The binder covers a patch of β-strands and adjoining loops on a DUF1566 domain-containing protein from Comamonadaceae, a surface that mixes aromatic side chains with charged ones. All structures and binding outcomes described here are calculated, and none comes from an experiment.

Target sequence: MNADKPNILVPAEHGAPFEGGFYGGQIRIGEGIFAVVWAPKADGDIKGLWLPSYTQMPNTDSFYDSMANTVAMAAAGSPIAQQALAAEIAGHKDWCIPARDVLELGYRYLKPTDEENYAYEDGENTSSVPAGDAYTEALPAQTSVEAFRKGGAEAFEEAWYWSSTQASSYRAWLQYFYYGHQSNISKKFEGRARLVRLIQLNA

Starting design, a 70-residue minibinder: MEELLEAVKDAAKLFLGAFPKAKTVEIEVYKMPGYYEIELRADGGPPEIFVADLEKNTLKLVEAAPPPKQ

The binder's first helix lies across target W160, I185 and F189, while its fourth strand forms backbone hydrogen bonds with target K188 and E190. Substitutions always refer to the binder. Each variant is compared with the baseline, the best design up to that point.

E48W changes a third-strand glutamate that has no stable contact with the target. Predicted affinity decreases, and the variant cannot be placed reliably on the target, so the cause is unclear.

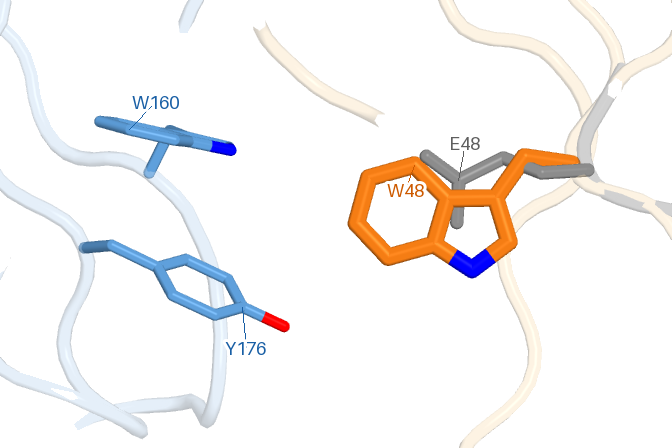
E48W overlaid on the baseline pose near target W160 and Y176, with the old side chain gray, the new one orange and target residues blue. The close-ups each come from a single predicted structure, whose polar contacts are dashed; the description keeps to bonds found in a majority of the models.

N57W+K60N alters the fourth strand, where N57 rests against target K188 and K60 against target E190. The prediction is essentially unchanged, and the baseline stays. W57 only grazes K188, while N60 keeps the E190 contact and hydrogen-bonds to target K47. The two effects may be small or may cancel.

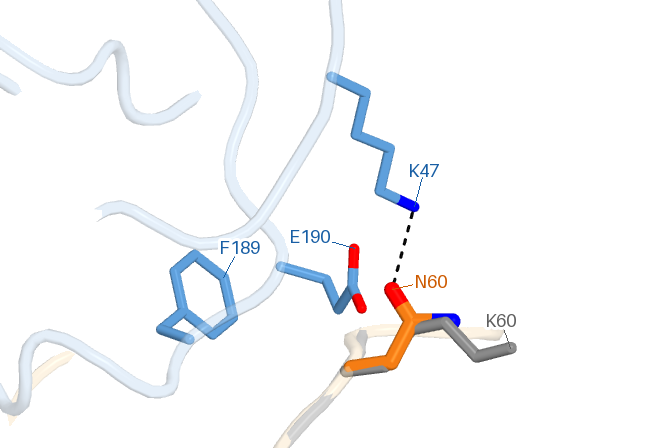
K60N with target K47, F189 and E190.

K69R replaces a lysine in the C-terminal loop that makes no lasting target contact. The variant underperforms in silico. It yields no dependable pose, leaving the cost of this conservative change unexplained.

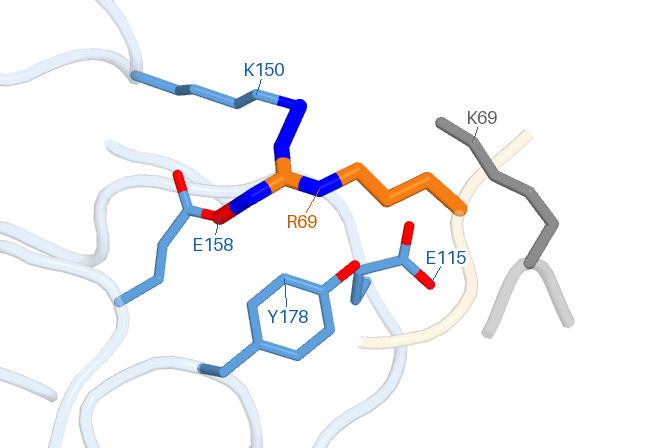
K69R with target E115, K150, E158 and Y178.

G17M+L59A changes a helix glycine whose backbone hydrogen-bonds to target H181, and a strand leucine that touches target F189 and pairs with the backbone of K188 and E190. This variant is expected to enhance affinity greatly and becomes the baseline. M17 keeps the hydrogen bond and lies against target W160, H181 and S183. A59 preserves the leucine's contacts, and binder D10 now reaches F189. Methionine plausibly fills space that glycine leaves empty, although neither substitution is tested alone.

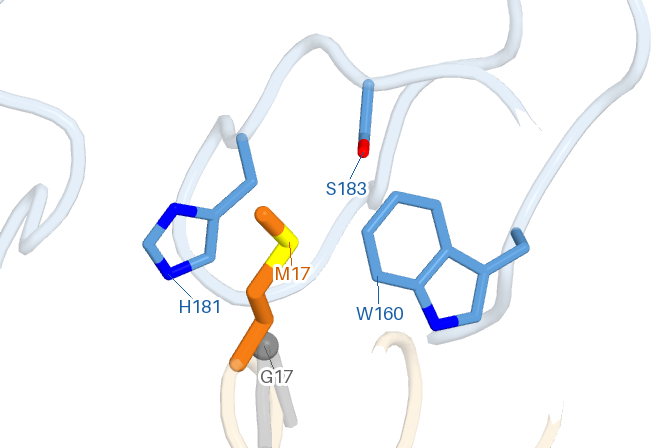
G17M with target W160, H181 and S183.

K60Q returns to the lysine lying against target E190. It comes out behind in the prediction, although Q60 still touches E190. Losing a positive charge beside the glutamate is an incomplete explanation, since the earlier variant carrying N60 holds level.

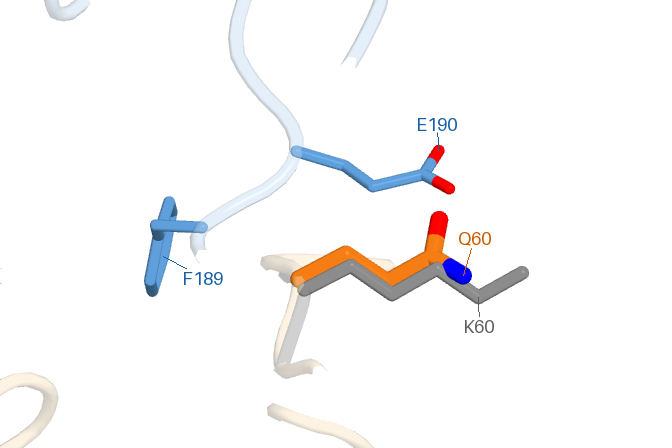
K60Q with target F189 and E190.

K13M+L14K alters adjacent helix residues. K13 sits near the like charge of target R171 and hydrogen-bonds to the backbone of target N184, while L14 nestles against target W160, I185 and F189. The variant is far less likely to bind, by the model, and its position on the target is uncertain. Placing a charge in that hydrophobic cluster is a likely cause, but the loss of K13 may also contribute.

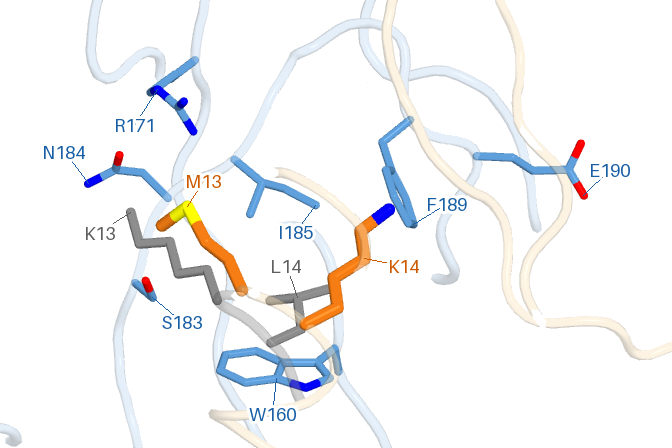
K13M+L14K overlaid on the baseline pose, with target W160, R171, N184, I185 and F189.

T58I replaces a fourth-strand threonine that contacts target L49. Predicted affinity decreases sharply. I58 still meets L49, and binder K69 gains a contact with target E115, so the contacts do not account for the drop.

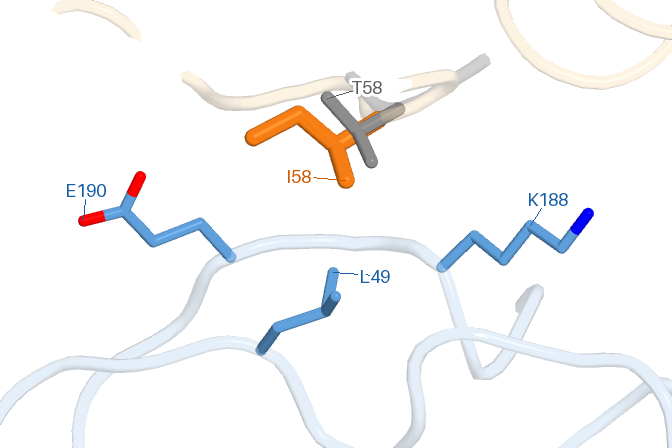
T58I with target L49, K188 and E190.

P66R changes a C-terminal loop proline with no persistent target contact. The variant outperforms the baseline in silico and replaces it. R66 hydrogen-bonds to target Y176 and lies against target Y178, which binder P67 no longer touches. Arginine's long, hydrogen-bonding side chain appears to suit these tyrosines.

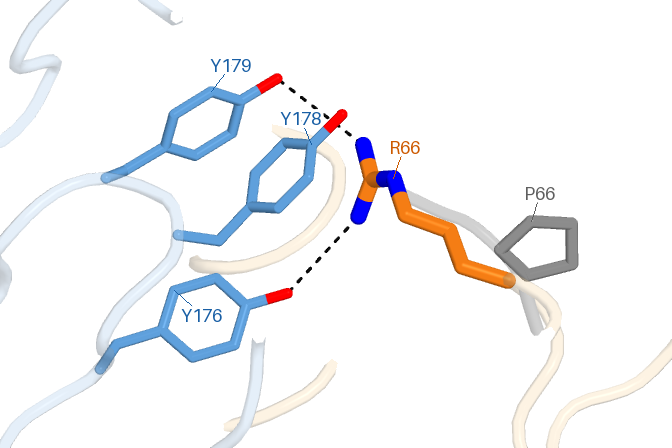
P66R with target Y176, Y178 and Y179.

P68V, in the same loop, replaces a proline that only brushes target E157. Predicted affinity holds steady, and the substitution is not kept. V68 skims target E157, E158 and R192, charged residues that probably offer valine little.

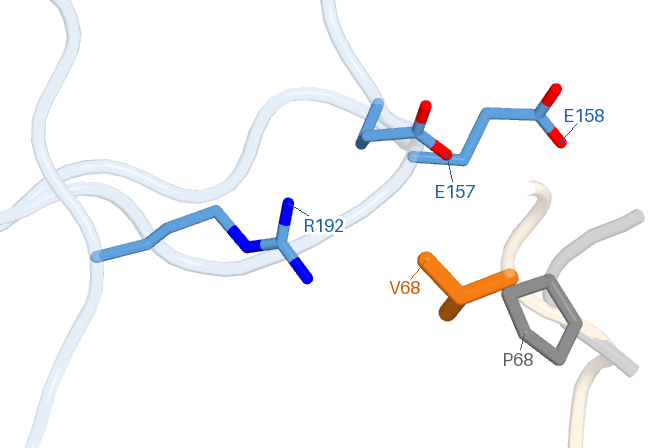
P68V with target E157, E158 and R192.

A7F changes a helix alanine in marginal contact with target F189. It comes out ahead in the prediction and is carried forward. F7 settles against target K188 and F189. Binder E3 gains contacts with target Y54 and K188, including a hydrogen bond to Y54, while M17 loses its backbone hydrogen bond to target H181. The ring likely extends the hydrophobic interface over F189 and the aliphatic stem of K188.

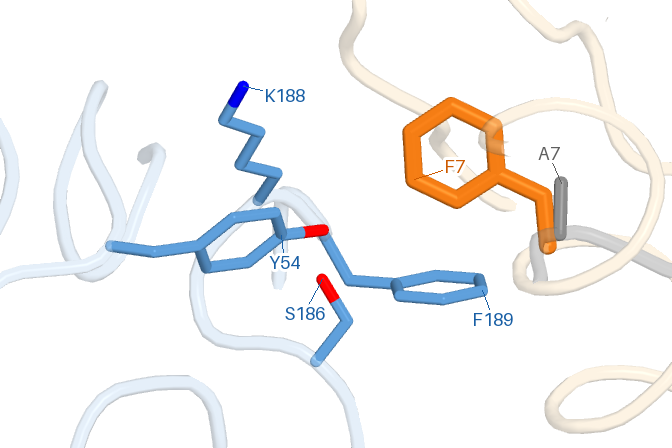
A7F with target Y54, S186, K188 and F189.

K60A shortens the lysine beside target E190. The model sees no appreciable difference, so K60 remains. A60 still touches E190, while binder E3 no longer rests on target K188. The lysine's charge thus seems dispensable, and the penalty for glutamine remains unexplained.

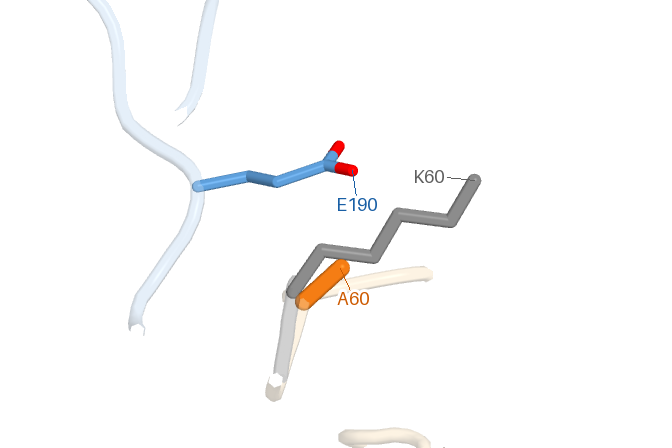
K60A with target E190.

A18I replaces a helix alanine that sits against target Y176. It is expected to reduce affinity substantially. I18 touches both Y176 and target W160, and binder K13 and M17 gain hydrogen bonds. However, binder E6 loses a salt bridge with target R171, L14 loses target L174, and E3 no longer lies against target K188. The bulkier side chain may shift the helix.

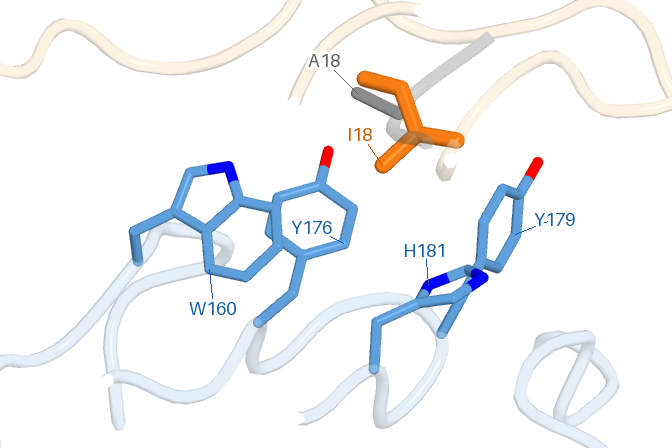
A18I with target W160, Y176, Y179 and H181.

A18L puts leucine in place of the same alanine against target Y176. The variant falls far behind in the prediction. L18 reaches target Y178 as well as Y176, yet as with isoleucine, the added contact probably comes with crowding.

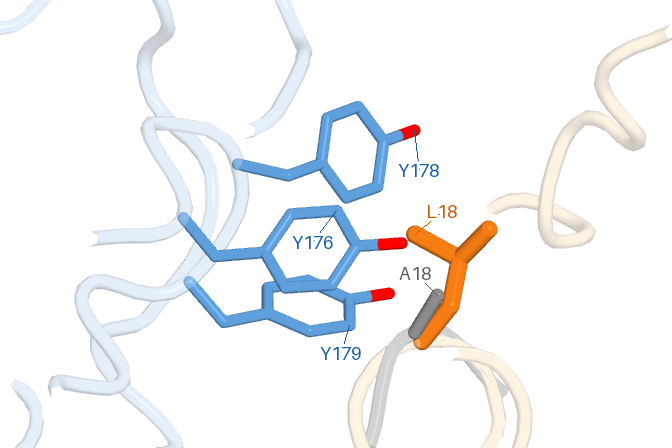
A18L with target Y176, Y178 and Y179.

K9M+A18K changes a helix lysine near the positive charge of target R171, together with the alanine on target Y176. The variant underperforms in silico by a wide margin. M9 finds no stable partner, and K18 stays on Y176. Binder L14 trades target L174 for F189, and M17 trades target W160 for Y176. The rearrangement is consistent with limited room at position 18, although the effect of K9M cannot be separated out.

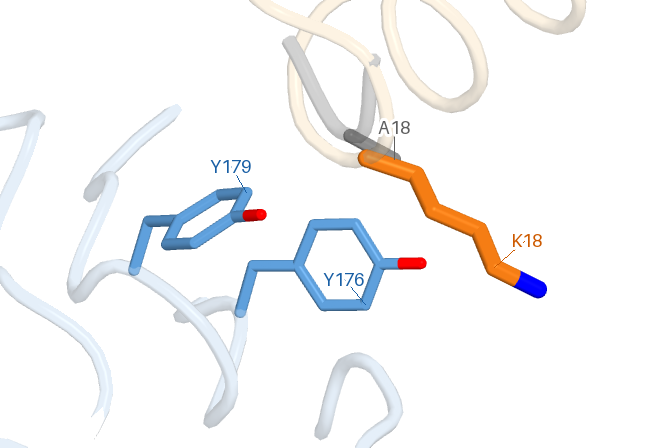
A18K with target Y176 and Y179.

E3K+K13E reverses two helix charges. E3 hydrogen-bonds to target Y54 and forms a salt bridge with target K188, while K13 lies near target R171 and hydrogen-bonds to the N184 backbone. The variant is less likely to bind, by the model. E13 gains a salt bridge with R171 but lacks the N184 bond, K3 retains only a faint contact with Y54, and binder L14 loses target L174. These losses may outweigh the new ion pair, but neither substitution is isolated.

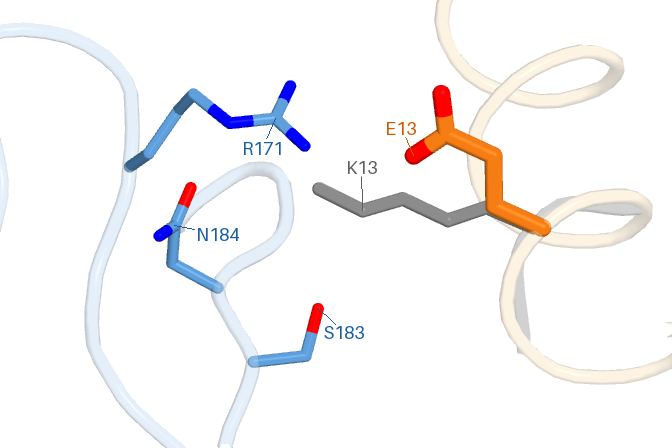
K13E with target R171, S183 and N184.

The best design is A7F+G17M+L59A+P66R. Its interface is modelled with confidence, and its predicted affinity is far above that of the starting design.

Final sequence: MEELLEFVKDAAKLFLMAFPKAKTVEIEVYKMPGYYEIELRADGGPPEIFVADLEKNTAKLVEAARPPKQ

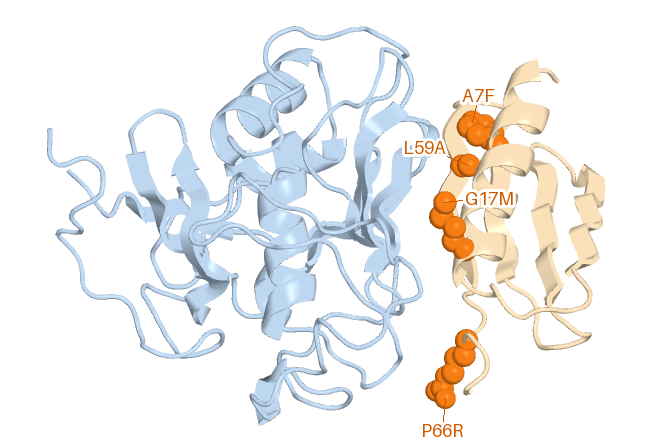
The final complex, with the target pale blue, the binder pale orange and side chains that differ from the start as orange spheres.

For this target, the predictions favor a helix with a hydrophobic face: an aromatic ring at binder position 7 against target K188 and F189, leucine at 14 against W160, L174 and I185, and methionine at 17 against W160, H181 and S183. Position 18 does best as a small alanine against target Y176. Around this core, acidic binder residues pair with target K188 (E3) and R171 (E6 and D10), and binder P20 and K21 meet target Y118.

On the fourth strand, the predictions favor threonine at 58 and backbone pairing with target K188 and E190, for which alanine at 59 suffices. Position 60 accepts lysine or alanine but fares worse with glutamine. Arginine at 66 is favored, though its role is uncertain: the final model does not retain its tyrosine contacts, and binder P67 again lies on target Y178.

The changes to avoid are larger side chains at 18, isoleucine at 58, tryptophan at 48 and arginine at 69. On the evidence of paired substitutions only, the predictions also argue against a charge at 14 and against reversing the charges at 3 and 13 together.